Client: The target is a DUF4912 domain-containing protein from Clostridium.

Target sequence: MRGDEKTSLVLMVQNSHRIFCYYNVSSMTVKEFEDRYGEALWINSKPVIKVYSVENGIGKNIKTILVDPFADSWYIDIEKDDMDLFVKLGRIISGNKFVEFAVSNTVTTPRNSKSLDNSLYFLDVSQTDISNLKKEFSNNFTRGKKN

Starting minibinder: MIRVIIQREGSSKQLIMEDDDESIIERGLARVDKEKAEVVSQIVLELLKEYSTVLVRISGHLLMINRL

A model of the two together, with the target as the first chain:
């Protein structure tokens, strides 16, 4: 398995007030960080997502989120609807210096979602072949036995 | 109304599809994995009975699927 040469950071809209961030910090990014700042600082830095709104072509940092260092995704709540947003993934080192790893695509949240229901099912079928999918569907979604 | 947002992992480009017809789910999935599209769309439709959003990871892509 080869690691990616660049850190990936994807931003998707769930609803007018919630966006989903999915990311993978590449081994190359970690190595570059450690070569510049030392291995100990990786452990002692704080992994963050910085959320930016875009107004008139200018990004403004509206939220900084400390994330779990082992997470590869994060759901982000946004107070206002109808916003143009992007995020940056990185680490904060001593003195509040932000070391950026990646910048996401820009998304636009819709105005006034009809539902505030944030329920979400994450269906990962990237490693599941079609025969197993058909079996799982039959077992889980056919007529269940009534109690 | 169903919205399907498709994005390849690590890409800055998104495809957004919207349609009242539930077949949009299979059509969206078929753009990234034609072999799995029918079965996965059936699973997504069942999940949308209980969840407002289904996020699918398939063939190096993410699909955010909402019933609006």
């Amino acid at each position: 398995m080869r690691g990616d040469e660049k850190t990936s950071l994807v931003l998707m809209v769930q609803n007018s007030h919630r966006i989903f961030c999915y990311y993978n910090v590449s081994s190359m990014t970690v190595k570059e960080f450690e070569d510049r700042y030392g291995e100990a600082l990786w452990i002692n830095s704080k992994p963050v997502i910085k959320v930016y709104s875009v107004e008139n072509g200018i990004g403004k940092n509206i939220k900084t989120i400390l994330v779990d260092p082992f997470a590869d995704s994060w759901y982000i709540d946004i107070e206002k609807d109808d916003m143009d947003l992007f995020v940056k993934l990185g680490r904060i080192i001593s003195g509040n210096k932000f070391v950026e790893f990646a910048v996401s695509n820009t998304v636009t949240t819709p105005r006034n979602s009809k539902s505030l229901d944030n329920s979400l099912y994450f269906l990962d079928v990237s490693q599941t072949d079609i025969s197993n999918l058909k079996k799982e569907f039959s077992n889980n979604f056919t007529r269940g036995k009534k109690n | 109304m169903i919205r399907v947002i498709i994005q390849r992992e690590g890409s800055s480009k998104q495809l957004i599809m919207e349609d009242d017809d539930e077949s949009i789910i299979e059509r969206g999935l078929a753009r990234v994995d034609k072999e799995k599209a029918e079965v996965v769309s059936q699973i997504v439709l069942e999940l949308l009975k209980e969840y407002s959003t289904v996020l699918v990871r398939i063939s190096g892509h993410l699909l955010m699927i909402n019933r609006l």

Consultant: All structures and binding effects here are model predictions, so experiments might show something different.

Client: For the first round, is V39I/L55V likely to hurt the interaction with the target?

Consultant: No, it is predicted to help. On the binder's second helix, I39 keeps the target's L133 and K134 and reaches F137. On its third strand, V55 still pairs with the target's backbone and adds L120 to its contacts with F20 and F122. Both plausibly fit these nonpolar surfaces better, valine also being well suited to strands. The pair becomes the running best.

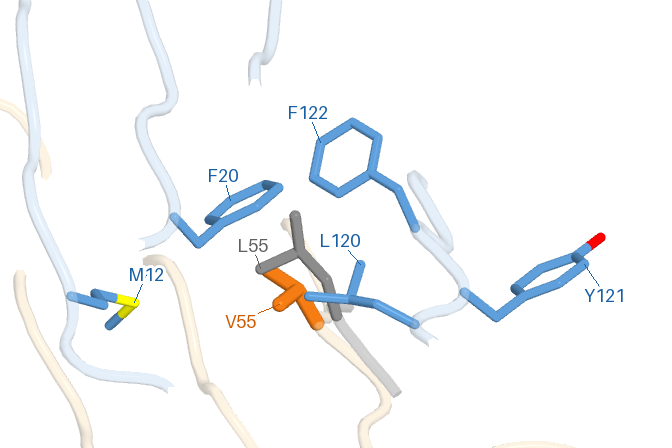
L55V near the target's F20, L120 and F122, with the old side chain gray, the new one orange and target residues blue. Dashes in these pictures mark polar contacts in a single prediction; only those that persist from model to model count as bonds in the text.

Client: With Y51E/L62A, is binding tightened or loosened?

Consultant: Loosened, by the look of the prediction. The binder's loop residue Y51 lies against the target's S119, L120 and Y121; glutamate packs only on Y121, though it hydrogen-bonds to L120's backbone. On the fourth strand, A62 keeps the target's M12 and Y22 but loses V10 and F122. Losing the aromatic ring may matter, but the changes aren't separated.

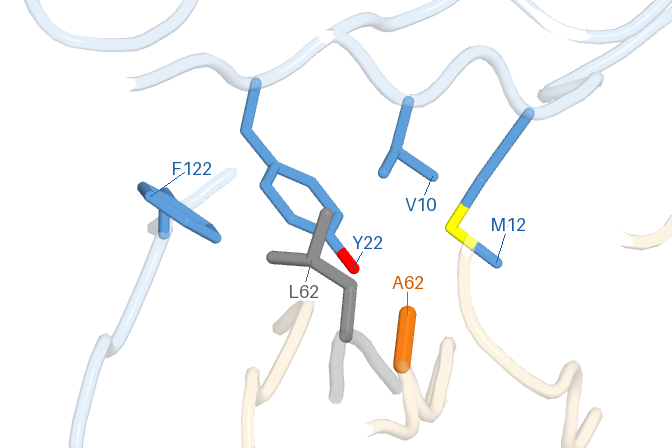
L62A beside the target's V10, M12, Y22 and F122.

Client: Does Q7E/M64Q make the binder less sticky?

Consultant: Yes, far less sticky in the model. On the binder's first strand, E7 loses the packing on the target's V10 and the hydrogen bond to N105. On the fourth, M64 spans the target's M12, V13, Q14 and F20, while glutamine keeps only M12. A polar amide probably replaces methionine poorly on this largely nonpolar patch.

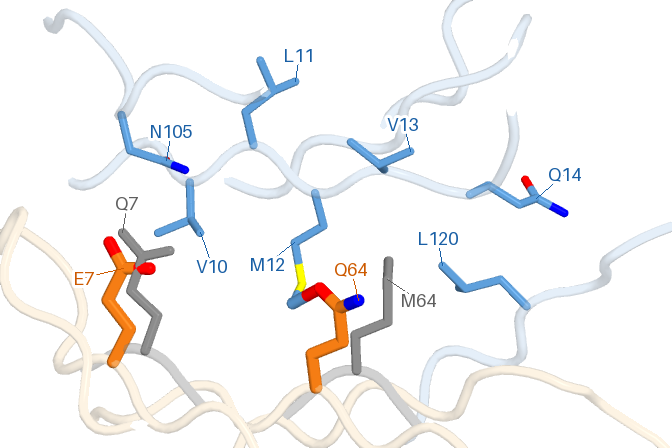
M64Q and Q7E near the target's V10, M12, Q14 and N105.

Client: How should I43L/V55Q rank against the running best?

Consultant: Far below it in predicted binding. The binder's helix residue L43 keeps the target's F137 and F141 and adds L123, so its contacts show no obvious harm. Q55 gains a hydrogen bond to the target's Y75 but loses L120. Placing a polar group between the target's F20 and F122 may cost more than that bond repays.

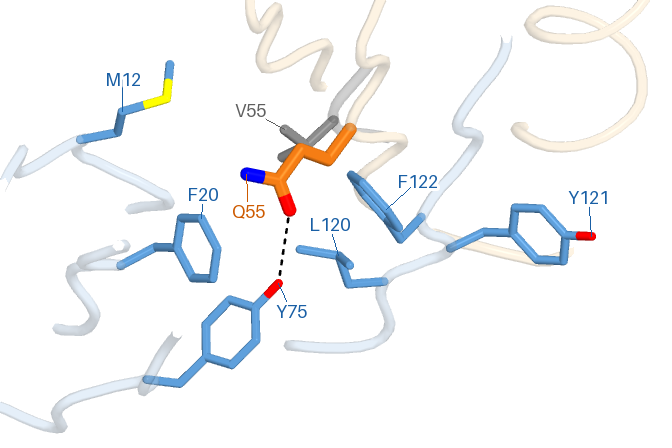
V55Q among the target's F20, Y75, L120 and F122.

Client: Could I43V/I58Y weaken the interaction?

Consultant: Yes, it is expected to. The shorter V43 touches the target's L133 instead of F137 and F141, suggesting that reaching those rings matters. Y58, on the binder's third strand, packs on the target's V125 just as isoleucine does. The binder's K36 also loses its hydrogen bonds to the target's backbone.

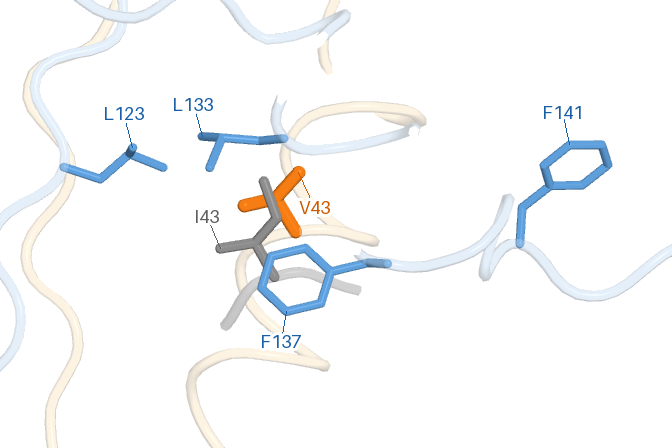
I43V with the target's L123, L133, F137 and F141.

Client: Does K49R/E50L/S52I/R57E cost us any binding?

Consultant: Yes, the predicted loss is large. Binder helix positions 49 and 50 have little target contact either way. In the following loop, I52 gives up serine's hydrogen bonds to the target's D117 and S119. On the third strand, R57 forms a salt bridge with the target's D124; E57 finds the target's R2 instead, but its negative charge beside D124 is probably unfavorable.

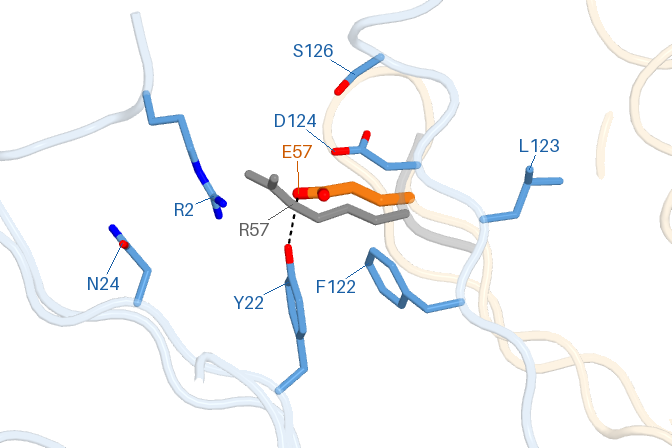
R57E near the target's R2, Y22, F122 and D124.

Client: Is Q7S/Q14L/E35L/V56F likely to hurt the interaction?

Consultant: Yes, the model says it hurts. S7 loses the hydrogen bond to the target's N105, and L14, in a binder loop, cannot keep glutamine's bond to the target's L11 backbone. Helix residue L35 only grazes the target's I130. Strand residue F56 gains packing on the target's L123, apparently too little to compensate.

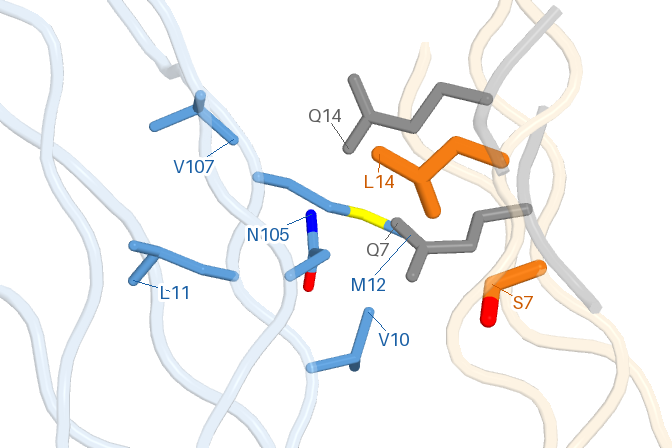
Q14L and Q7S near the target's V10, L11 and N105.

Client: Does Q14Y/E35I/V55Y/L62D tighten or loosen binding?

Consultant: It is predicted to loosen it greatly. No reliable bound arrangement emerges, so the new contacts are unknown. Tyrosine might crowd the space V55 occupies by the target's F20 and F122, and aspartate would bring charge to the nonpolar patch under L62, but these are guesses.

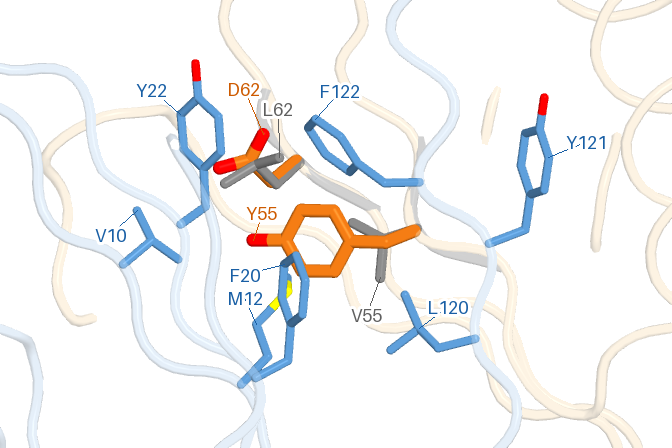
V55Y and L62D laid onto the earlier design's pose, near the target's M12, F20, Y22 and F122.

Client: With S52P/L63E, does the binder become less sticky?

Consultant: Yes, much less so by prediction, and again the model cannot place it with confidence. Proline lacks the hydroxyl and backbone NH available to S52 for bonding with the target's D117 and S119. L63, on the binder's fourth strand, hardly meets the target, so glutamate there might disturb the binder's own fold.

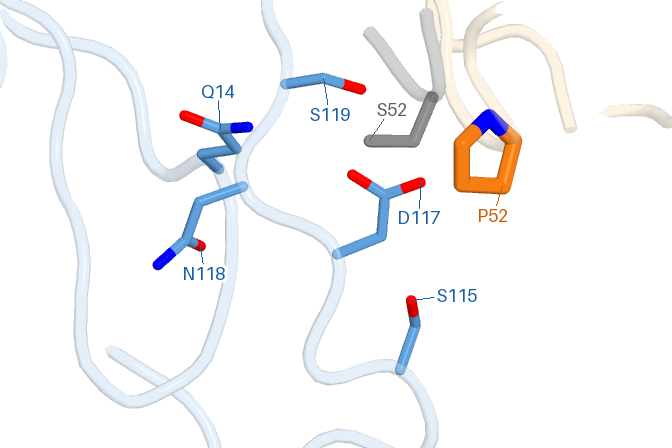
S52P laid onto the earlier design's pose, near the target's D117 and S119.

Client: Where does I39V/L62F rank against the running best?

Consultant: Far below, as computed. V39 gives up the target's F137, and the binder's Q7 loses its bond to the target's N105. F62 touches the same target residues as leucine: V10, M12, Y22 and F122. The ring may be too bulky there, though the contacts alone don't explain so large a drop.

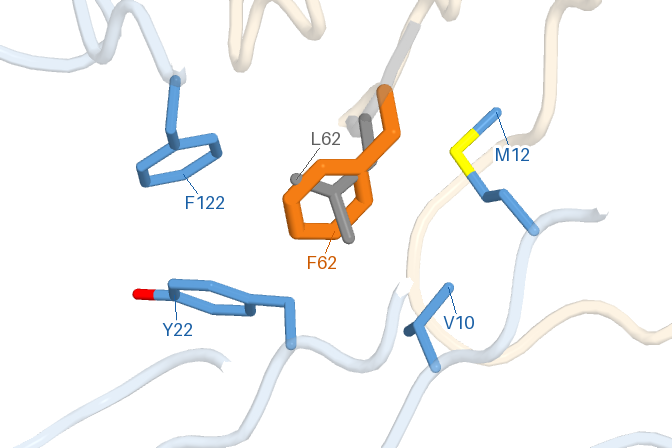
L62F against the target's V10, M12, Y22 and F122.

Client: Could L62G/N66Q weaken the interaction?

Consultant: Unlikely; it is predicted to strengthen it. G62 sheds leucine's packing, but its backbone hydrogen-bonds to the target's Y22, as does the binder's E9. Farther along the fourth strand, the longer Q66 reaches the target's Q14 backbone, which asparagine only brushes. These bonds may outweigh the lost packing, and the pair joins the running best.

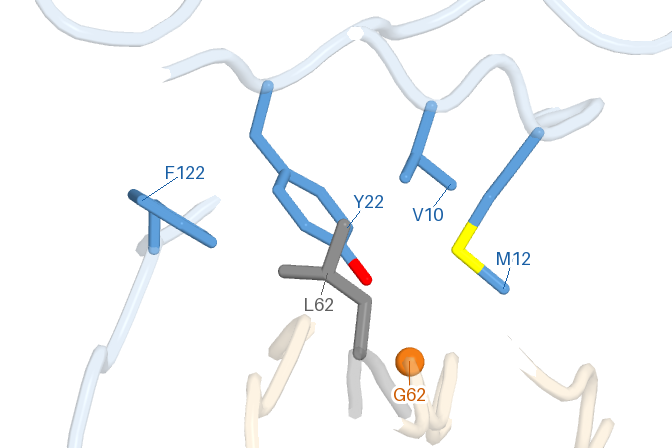
L62G beside the target's V10, M12, Y22 and F122.

Client: Does E46R/T53I cost us anything?

Consultant: Yes, a great deal of predicted binding. The binder's helix residue R46 packs on the target's F137 and F141 as glutamate does. I53, on the third strand, keeps its backbone pairing and adds packing on the target's Q14. The binder's S52 and Q66 lose bonds to the target's D117 and Q14 respectively, but the size of the loss remains largely unexplained.

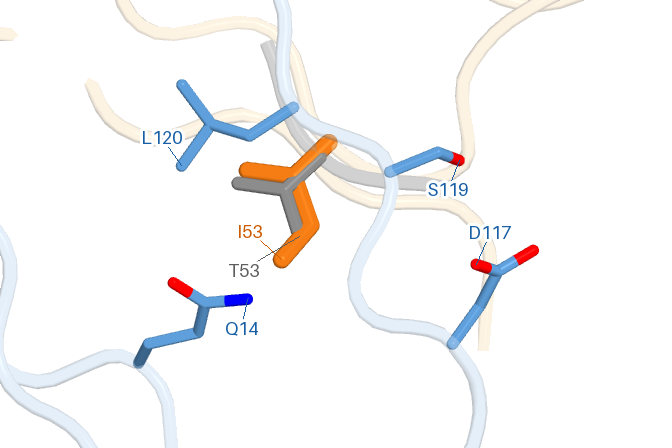
T53I near the target's Q14, D117, S119 and L120.

Client: Is G62F/M64R likely to hurt the interaction?

Consultant: Yes, severely in the model. F62 packs on the target's Y22 and F122, but the hydrogen bonds from binder positions 62 and 9 to Y22 disappear. R64 keeps the target's M12 and loses V13 and Q14. Bulk at 62 and a polar group at 64 both echo earlier losses, so either could be responsible.

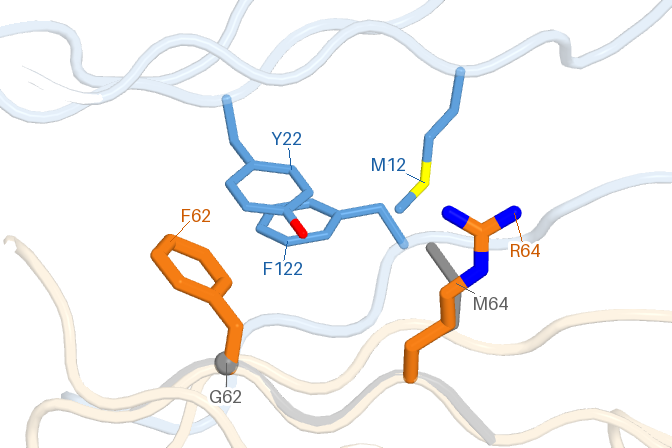
M64R and G62F near the target's M12, Y22 and F122, with the old binder laid onto the new pose.

Client: With I39V/V44W/R57A/I58E, is binding tightened or loosened?

Consultant: Loosened, going by the prediction. A57 preserves the backbone pairing but loses the salt bridge to the target's D124, again suggesting that the positive charge is useful. V39 trades the target's F137 for I130, E58 sets a charge against the target's nonpolar V125, and helix residue W44 finds no lasting contact.

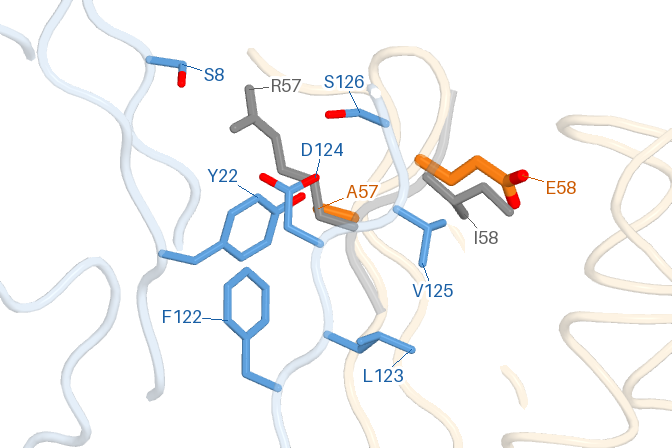
R57A and I58E near the target's Y22, F122, D124 and V125.

Client: Does I5T/S12D/S41A/I43M leave the binder less sticky?

Consultant: No, it is modelled as stickier. Here I43 packs only on the target's F137, whereas the longer, flexible methionine reaches L123, L133, E136, F137 and F141. On the first strand, T5 settles against the target's M12; loop residue D12 keeps a bond to the target's T106 backbone and adds packing on N105. Helix residue A41 makes no steady contact. M43 is a plausible driver, though not isolated, and all four changes enter the running best.

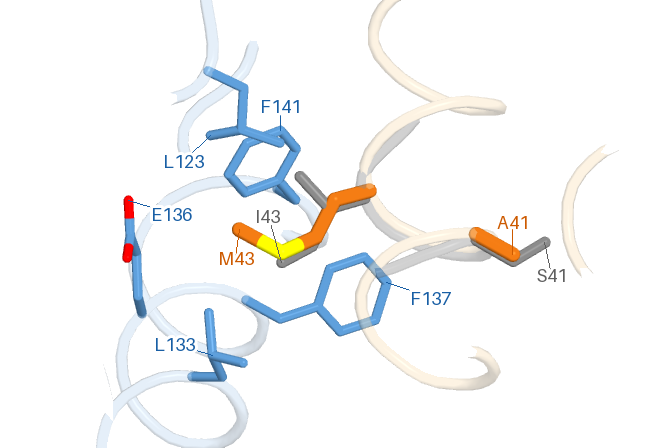
I43M and S41A, with the target's L123, L133, E136, F137 and F141.

Client: How should I39V/S52P/V55L/M64L rank against the running best?

Consultant: Below it in predicted binding. V39 again loses the target's F137, and P52 loses the hydrogen bonds to D117 and S119. L55 swaps the target's L120 for M12, while L64 keeps M12 but not V13 or Q14. Shape seems to matter at 55 and 64, beyond simply being nonpolar.

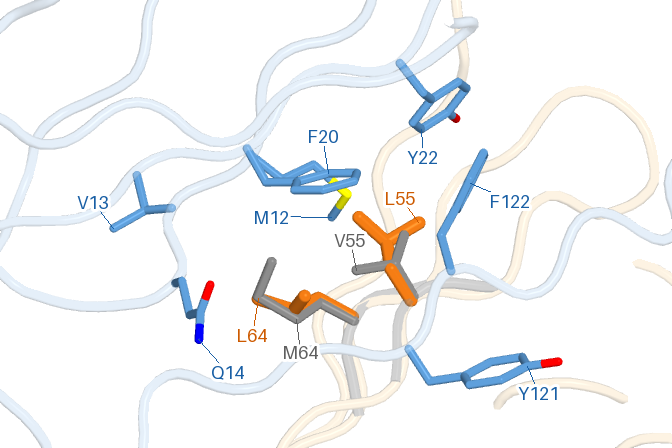
V55L and M64L near the target's M12, Q14, F20 and F122.

Client: Could E50D/S52Q weaken the interaction?

Consultant: Unlikely; predicted binding stays similar, and the running best is unchanged. D50 remains at the fringe of the interface. Q52 loses serine's side-chain bonds but keeps its backbone bonds to the target's S119, which may be the more important ones.

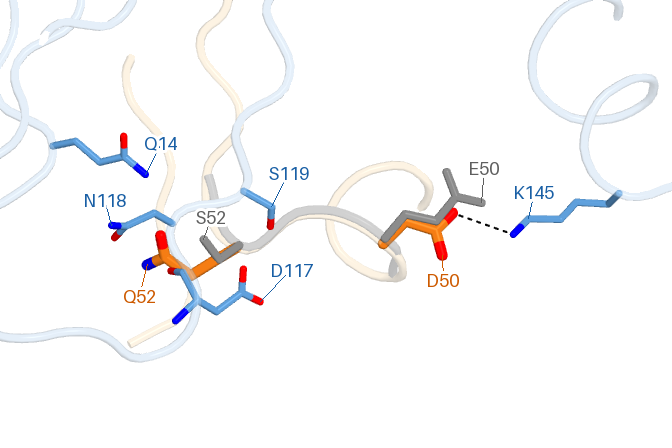
S52Q and E50D near the target's D117, S119 and K145.

Client: Does K36Y/I39M/E46R/V56Q cost us any binding?

Consultant: Yes, the model expects a loss. On the binder's helix, Y36 gives up lysine's hydrogen bonds to the target's V125 and T128 backbone. M39 loses the target's L133 and F137 while gaining I130, and R46 trades a salt bridge with the target's K145 for a hydrogen bond to N140. Q56 still touches the target's L123, now with a polar side chain. Any of these could contribute.

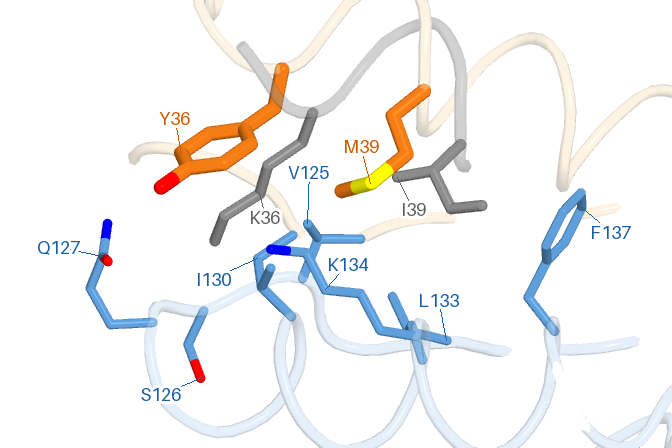
K36Y and I39M near the target's V125, I130, L133 and F137.

Client: Which design is best overall?

Consultant: The one carrying I5T/S12D/V39I/S41A/I43M/L55V/L62G/N66Q. It is predicted to bind far better than the start, with a confidently modelled interface.

Final sequence: MIRVTIQREGSDKQLIMEDDDESIIERGLARVDKEKAEIVAQMVLELLKEYSTVVVRISGHGLMIQRL

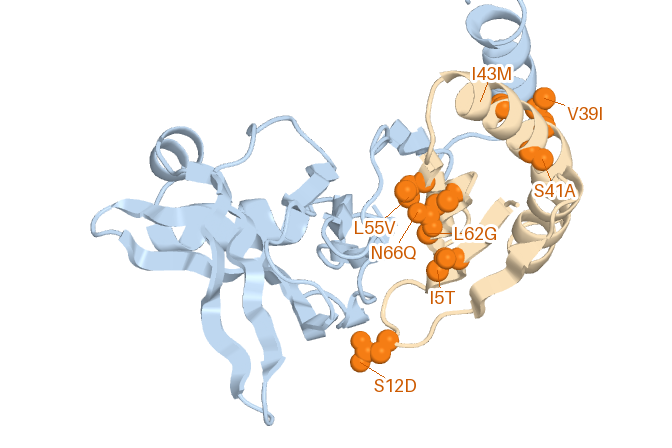
The final complex, with the target pale blue, the binder pale orange and side chains that differ from the start as orange spheres.

Client: So what does this target want from a binder?

Consultant: The predictions favor a binder strand, positions 53 to 57, paired with the target's backbone from S119 to S126. It does best with compact V55 against the target's F20, L120 and F122, and positive R57 beside D124. On the helix, they favor nonpolar I39, M43 and L47 covering the target's Y121, L133, F137 and F141, with K36 bonding to its backbone. The fourth strand does best with G62 by the target's Y22, M64 over M12 and Q66 reaching Q14, while loop position 52 accepts serine or glutamine.

They disfavor polar or bulky residues at binder position 55, polar ones at 64, phenylalanine at 62, negative charge at 57, proline at 52 and valine at 39 or 43. Since every round combines changes, each single preference remains an inference.